Interviewer: The target is the histidine biosynthesis bifunctional protein HisIE from Nocardioidaceae, possibly just one domain of it: MGGPATSGHPGGRGGAGVTGGLDPAVAARLKHDAAGLVTVVVQDASSRAVRMVGWMDDEALERTLTTGLVTFWSRSRRTVWVKGETSGNRLLVREVRLDCDGDTVLVLADARGPTCHTGADSCFDGPPLDTTGEQG

The starting design is a 68-residue minibinder: GPGLSPEERERREEEEERRELLRHNINRVKGHLKKGSEESLKRVKKIINFLKKQYSKEEIEEMVKELQ

This is the structural model for those sequences.
Amino acid sequence: MGGPATSGHPGGRGGAGVTGGLDPAVAARLKHDAAGLVTVVVQDASSRAVRMVGWMDDEALERTLTTGLVTFWSRSRRTVWVKGETSGNRLLVREVRLDCDGDTVLVLADARGPTCHTGADSCFDGPPLDTTGEQG
Amino acid sequence: GPGLSPEERERREEEEERRELLRHNINRVKGHLKKGSEESLKRVKKIINFLKKQYSKEEIEEMVKELQ
């Protein structure tokens, strides 16, 4: 049965101007991992290059859908964060899709500036690992 | 001669980003209104409430007019 509803509210969550929870019908389509998270793949809306991968809880997804700014859950800081909140290199949401199992969210986004903290457009622009196969 | 200071350039960029987010979200609202499903209309209300907390009524109305 439900416990106390109000004590222990974490501070700082209302700073983005978003209130309300994720629609239960949407949440029911998600297959969260043990930590309550789904994987997120961000693709450039125009080039379709993968820009980065991250995680969302329900709050991060709701903020993404409402603000139009890609918002992740930081596993290390244990809080939501807006991509580019420090650098200004934000990702503007064009479209959000769920994969067939609901455990991964695909976001098509328009990037404003480099996505990776290294200054690269994508977090995957580093030199590839050696594979034994042909290039194609 | 010297151009804009780093601080002035940064301020202009922030103003451009703020205006672009408004434009982006007005366009998202228009798309949801075209779809017109119950879920899309609930999303419109949430987006508009977010915008009202970030922008003045006048800024929102001006952007709506510009995008017509």

Where do they meet?

Designer: The binder's first helix lies against target residues Thr67 to Leu69, strand residues Leu92 and Val93, and Arg112. Its second helix covers the target helix carrying Glu62, Leu65 and Thr66, and reaches the loop around Gly21. Every structure and outcome here is a prediction, with no measured affinity behind it. Each round alters the binder and compares it with the parent sequence, the best design so far.

Interviewer: What does Lys53Gln do in the first round?

Designer: It ranks about level, so the parent sequence stays. Lysine and glutamine on the second helix both rest against target Gly17, suggesting that this contact needs no charge.

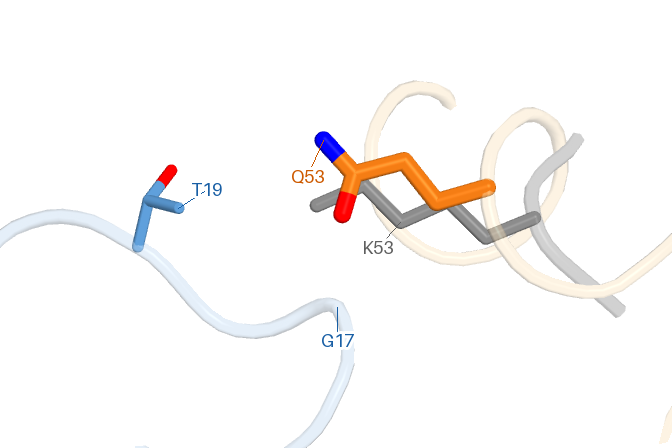
Lys53Gln near target Gly17 and Thr19, with the old side chain gray, the new one orange and target residues blue. The close-ups each come from a single predicted structure, whose polar contacts are dashed; the description keeps to bonds found in a majority of the models.

Interviewer: And Leu21Phe, on the first helix?

Designer: That ranks lower and is dropped. The ring sits against target Leu69 as leucine does, but neighboring binder Glu20 loses its packing against target Leu92 and Arg112. The extra bulk may disturb the local fit.

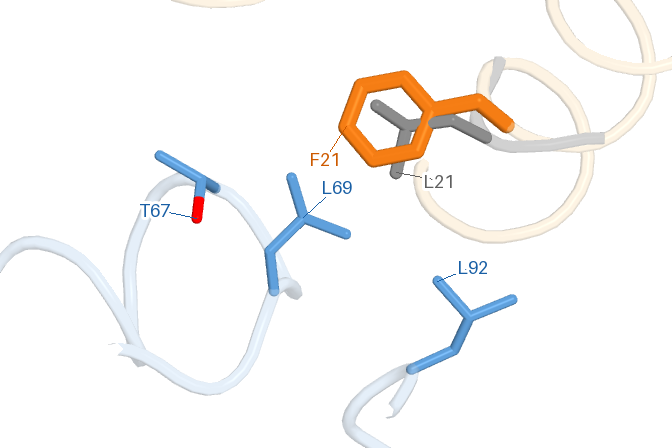
Leu21Phe with target Thr67, Leu69 and Leu92.

Interviewer: How does Arg28Val fare?

Designer: It comes out far behind in the prediction. From the first helix, arginine hydrogen-bonds to the backbone of target Leu65 and Thr66 and lies against Gly68. Valine has neither the reach nor the side-chain donors for that, and the variant gets no reliable placement on the target.

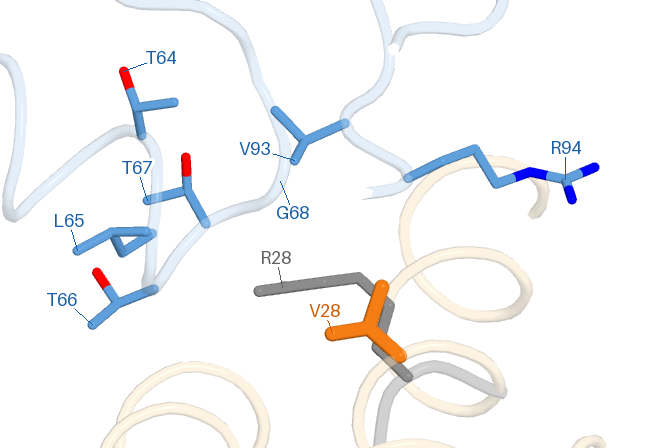
Arg28Val with target Leu65, Thr66 and Gly68.

Interviewer: What about Arg43Leu, on the second helix?

Designer: A predicted gain, and it enters the parent sequence. Arginine makes a salt bridge with target Glu62, a hydrogen bond to Thr66 and a packing contact with Leu65. Leucine keeps only the packing, and binder Arg28 also loses its bond to the target's Thr66 backbone. Lost contacts don't explain a gain, but a hydrophobic partner may suit Leu65 better than a charge that must shed water.

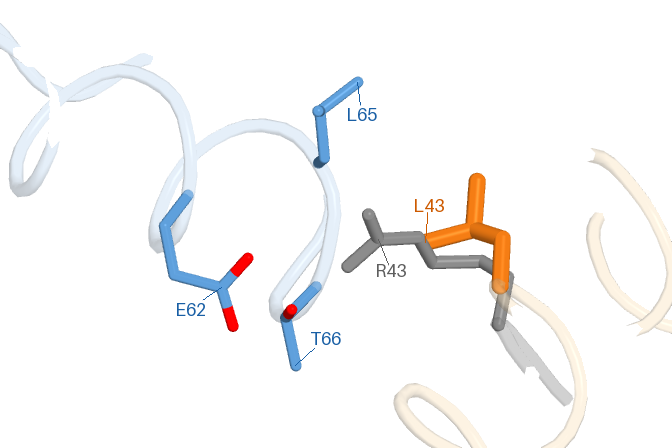
Arg43Leu with target Glu62, Leu65 and Thr66.

Interviewer: What happens with Leu21Met?

Designer: It is computed to be unfavorable, so leucine remains. Methionine keeps target Leu69 and also reaches Leu92, while binder Glu20 loses its own contact with Leu92. The longer chain seems to displace a neighbor's packing rather than add to it.

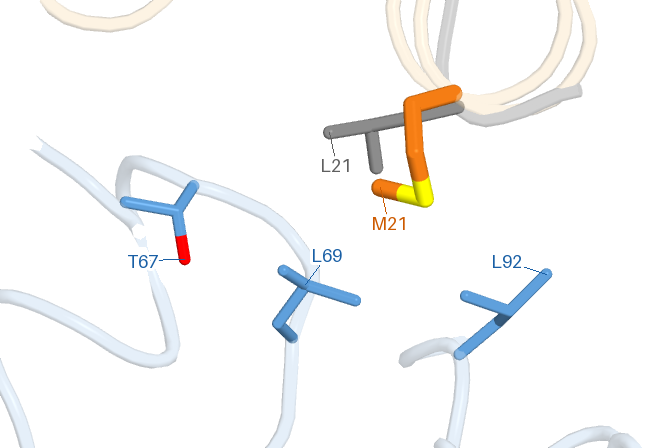
Leu21Met beside target Thr67, Leu69 and Leu92.

Interviewer: Next is Phe50Arg, on the second helix.

Designer: It ranks lower and is set aside. Arginine retains phenylalanine's packing on target Thr66 and Thr67, adding a hydrogen bond to Thr66 and a salt bridge to Glu62. Binder Leu43 and Lys46 now touch Thr66 too, but Lys46 loses its Glu62 bridge. So the bridge merely changes hands, and a flat ring probably covers the threonines better.

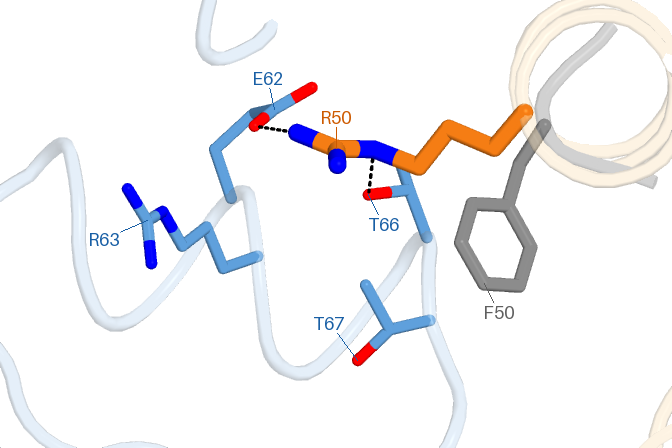
Phe50Arg with target Glu62, Thr66 and Thr67.

Interviewer: And the pair Leu21His+Lys42Leu?

Designer: Together they give a predicted loss, and neither is kept. Histidine stays against target Leu69 and adds a hydrogen bond to the Thr67 backbone. On the second helix, binder position 42 trades a salt bridge with target Asp23 for plain packing. Either a polar ring beside a leucine or an acid losing its partner could be costly, and this round cannot separate them.

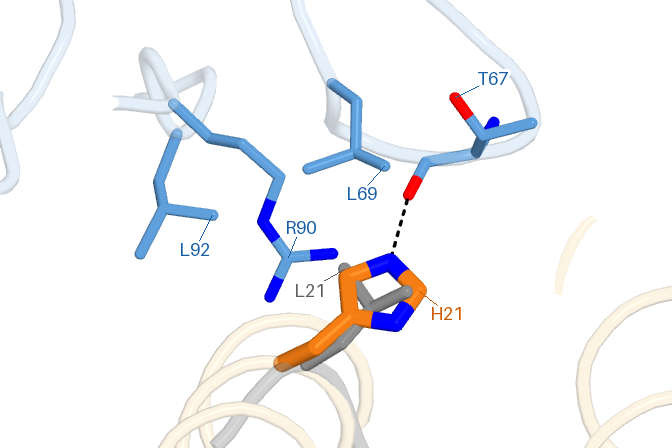
Leu21His with target Thr67, Leu69, Arg90 and Leu92.

Interviewer: Where does Glu17Gly land?

Designer: About even with the parent sequence, which is retained. This first-helix glutamate only grazes target Gly88 and Arg90, and glycine makes no lasting contact, so there seems little to lose. Binder Phe50 also slips off target Thr66, at no apparent cost.

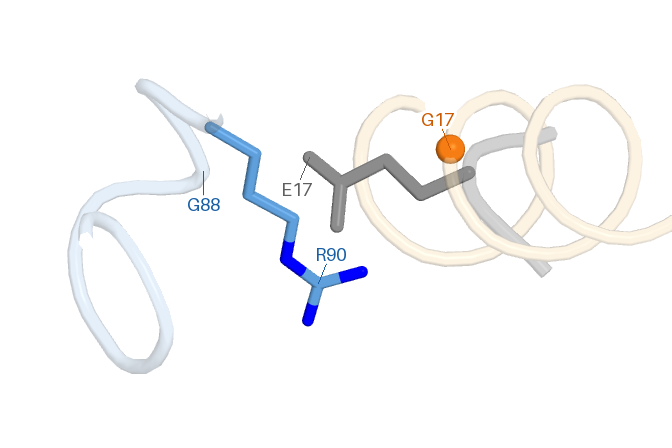
Glu17Gly near target Gly88 and Arg90.

Interviewer: What of Glu17Gln+Ile47Ala?

Designer: The pair comes out behind in the prediction and is discarded. Glutamine brushes target Gly88 and Arg90 much as glutamate does. On the second helix, isoleucine sits against target Thr66, which alanine scarcely reaches, and binder Phe50 loses that threonine too. Since position 17 tolerates even glycine, I suspect the alanine, though it is not tested alone.

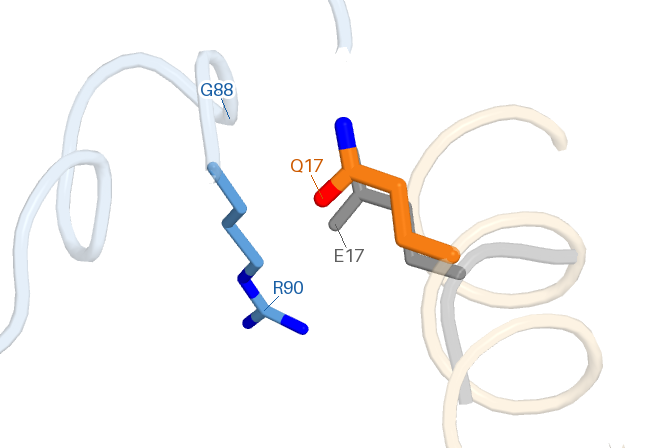
Glu17Gln near target Gly88 and Arg90.

Interviewer: Leu21Phe returns, now with Leu43 in the binder. What is the result?

Designer: Again it ranks lower and is left out. This time the ring touches target Leu92 as well as Leu69, while binder Glu20 loses Leu92. That is the same exchange methionine produces, consistent with crowding.

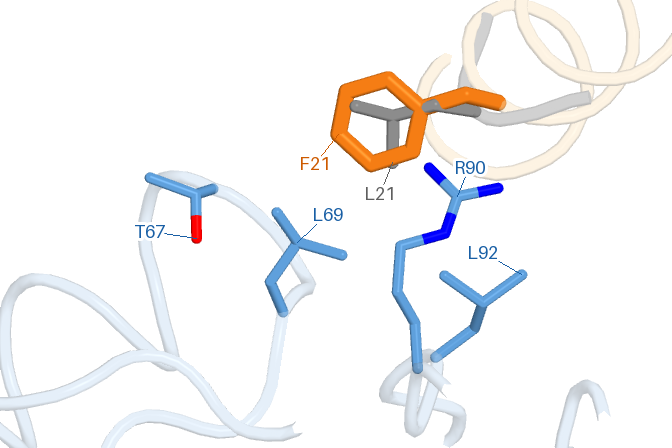
Leu21Phe among target Thr67, Leu69, Arg90 and Leu92.

Interviewer: And Leu21Lys?

Designer: A large predicted loss, so Leu21 stays. Lysine still lies along target Leu69, but it also presses against Arg90, bringing positive charges together. Binder Glu17 gains a salt bridge to that arginine, which apparently cannot offset the likely repulsion.

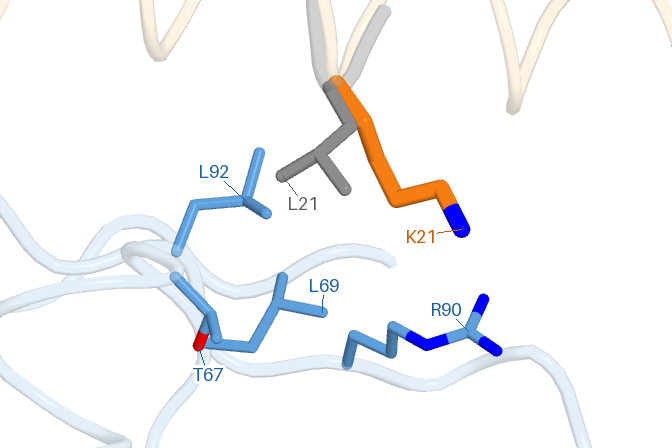
Leu21Lys with target Leu69, Arg90 and Leu92.

Interviewer: How does Asn25Pro turn out?

Designer: It ranks far lower, with no dependable binding geometry, and is rejected. Asparagine hydrogen-bonds to the backbone of target Thr67. Proline cannot donate that bond and tends to kink a helix, here the binder's first, so either effect could be responsible.

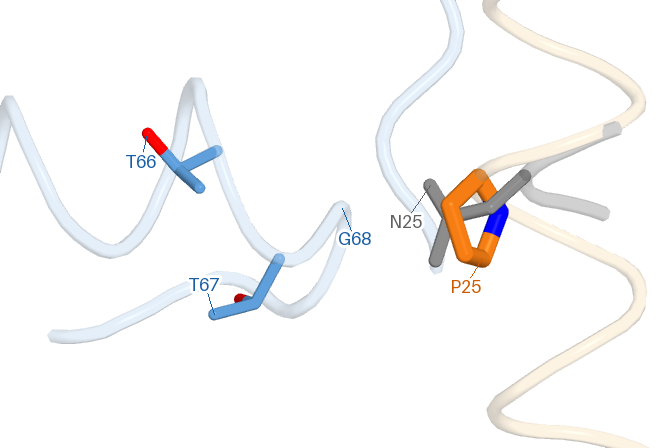
Asn25Pro laid onto the earlier design's pose, with target Thr66, Thr67 and Gly68.

Interviewer: What does Phe50Gln give?

Designer: A predicted loss, leaving phenylalanine in place. Glutamine holds target Thr67 but not Thr66. Binder Leu43 and Lys46 pick up Thr66, while Glu20 loses target Leu92. As with arginine, a flexible polar chain seems a poor replacement for the aromatic face.

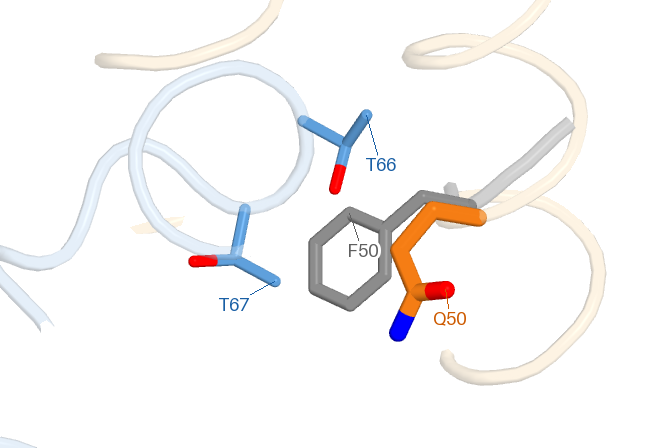
Phe50Gln with target Thr66 and Thr67.

Interviewer: And Lys46Glu+Phe50Pro?

Designer: That is computed to be strongly unfavorable, and both are dropped. In the parent sequence, Lys46 bonds to the backbone of target Gly21 and pairs with Glu62, while Phe50 covers the threonines. The variant has no trustworthy docked structure. Glutamate would put acid beside acid, and proline removes the ring and may bend the second helix, but their shares are unknown.

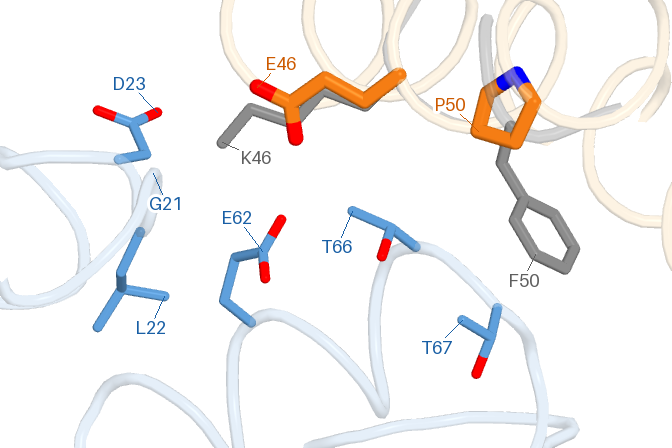
Lys46Glu+Phe50Pro with target Gly21, Glu62, Thr66 and Thr67.

Interviewer: What about Glu39Leu, also on the second helix?

Designer: It comes out ahead in the prediction and joins Leu43 in the parent sequence. Glutamate forms a salt bridge with target Arg29, whereas leucine settles against Asp23 and Val26. Covering the valine's hydrophobic surface is plausibly worth more than an ion pair competing with water. It also removes a negative charge near Asp23.

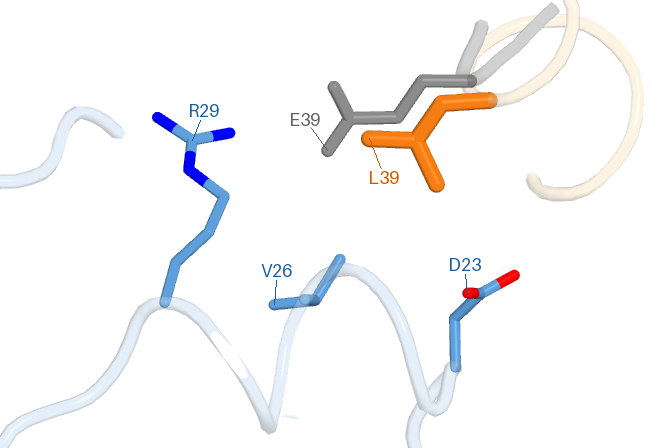
Glu39Leu with target Asp23, Val26 and Arg29.

Interviewer: How does Arg28Trp compare?

Designer: It ranks far lower, so arginine stays. The parent's bond to the target's Leu65 backbone and its contact with Gly68 give way to an uncertain placement. With both valine and tryptophan losing heavily, this spot appears to need a long, slender hydrogen-bond donor.

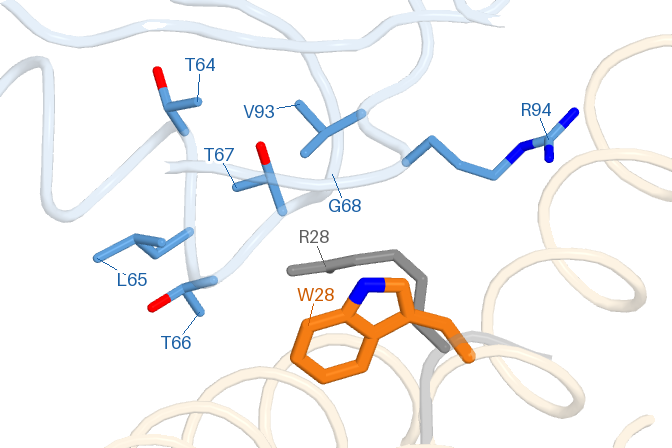
Arg28Trp laid onto the earlier design's pose, with target Leu65, Thr66 and Gly68.

Interviewer: And Ile47Leu?

Designer: A large predicted loss, and it is not carried forward. Isoleucine rests on target Thr66, while the leucine variant yields no convincing complex. The contacts don't explain so big an effect from an isomer. Branching close to the backbone may matter for the fit against the target or between the binder's helices.

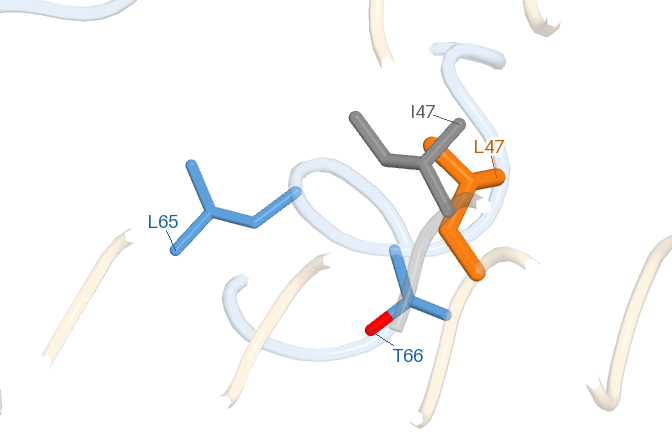
Ile47Leu with target Leu65 and Thr66.

Interviewer: What comes of Glu17Asp+Lys42Arg?

Designer: The pair is computed to be favorable, and both pass into the parent sequence. Glu17, by now only skimming target Arg112, becomes an aspartate that lies against Arg90, with a hydrogen bond involving the backbone. Arginine at binder position 42 preserves lysine's salt bridge to target Asp23. The new Arg90 contact might help, as might arginine's broader charged group, but neither substitution can be credited alone.

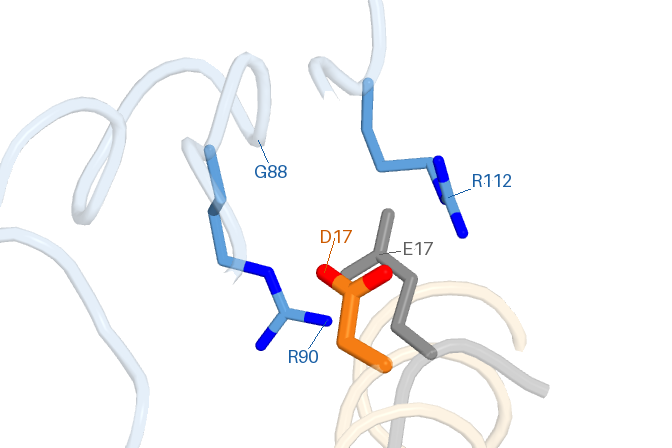
Glu17Asp with target Gly88, Arg90 and Arg112.

Interviewer: And Glu20Gln, on the first helix?

Designer: It ranks about the same, so glutamate is retained. Glu20 has salt bridges to target Arg90 and Arg112 and packs against Leu92 and Arg112. Glutamine keeps only the Leu92 contact, which suggests those bridges add little overall.

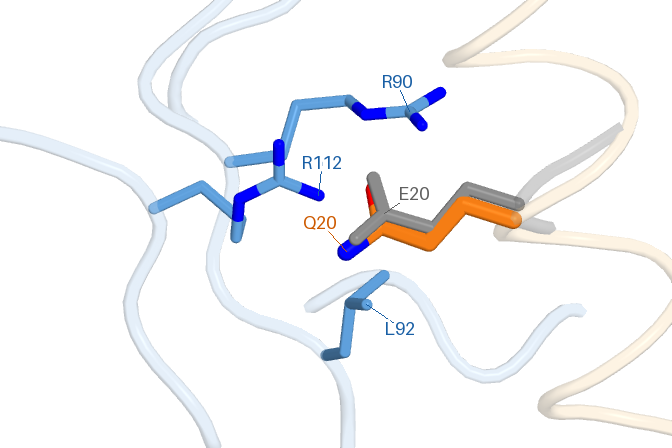
Glu20Gln with target Arg90, Leu92 and Arg112.

Interviewer: With the rounds complete, which design is best?

Designer: The one carrying Glu17Asp+Glu39Leu+Lys42Arg+Arg43Leu, which ranks far higher than the start and has a confidently predicted interface: GPGLSPEERERREEEEDRRELLRHNINRVKGHLKKGSELSLRLVKKIINFLKKQYSKEEIEEMVKELQ

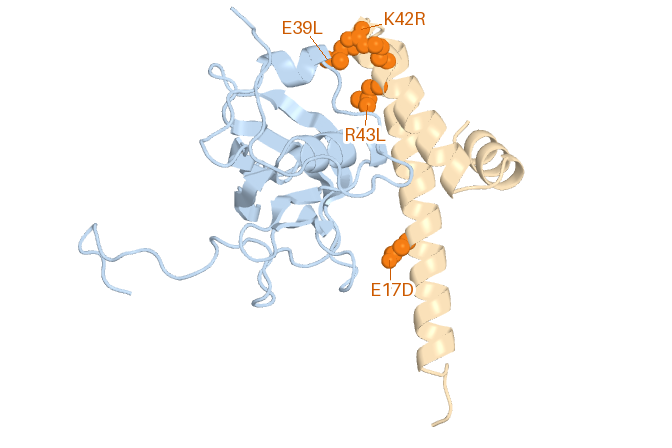
The whole final complex, with the target pale blue, the binder pale orange and side chains that differ from the start as orange spheres.

Interviewer: So what does this target want from a binder?

Designer: On the first helix, the predictions favor hydrogen bonds to the target backbone, from Arg28 to Leu65 and from Asn25 to Thr67. Binder His24 bonds to the target's Val93 backbone and touches Leu92, though it is never varied. At binder position 21, they favor leucine against target Leu69 over larger or polar side chains.

On the second helix, they favor hydrophobic packing: Leu39 on target Val26, Leu43 on Leu65, Ile47 specifically on Thr66, and Phe50 across Thr66 and Thr67. Positive side chains at binder positions 42 and 46 complement target Asp23 and Glu62, although the evidence there comes only from paired substitutions. Binder positions 17, 20 and 53 look more forgiving, with Asp17 favored in combination with Arg42.

The predictions argue against proline in these helices, a positive charge beside target Arg90, and replacing binder Arg28 or Ile47. They also give no automatic reward for salt bridges: at binder positions 39 and 43, they favor giving one up for a well-placed leucine.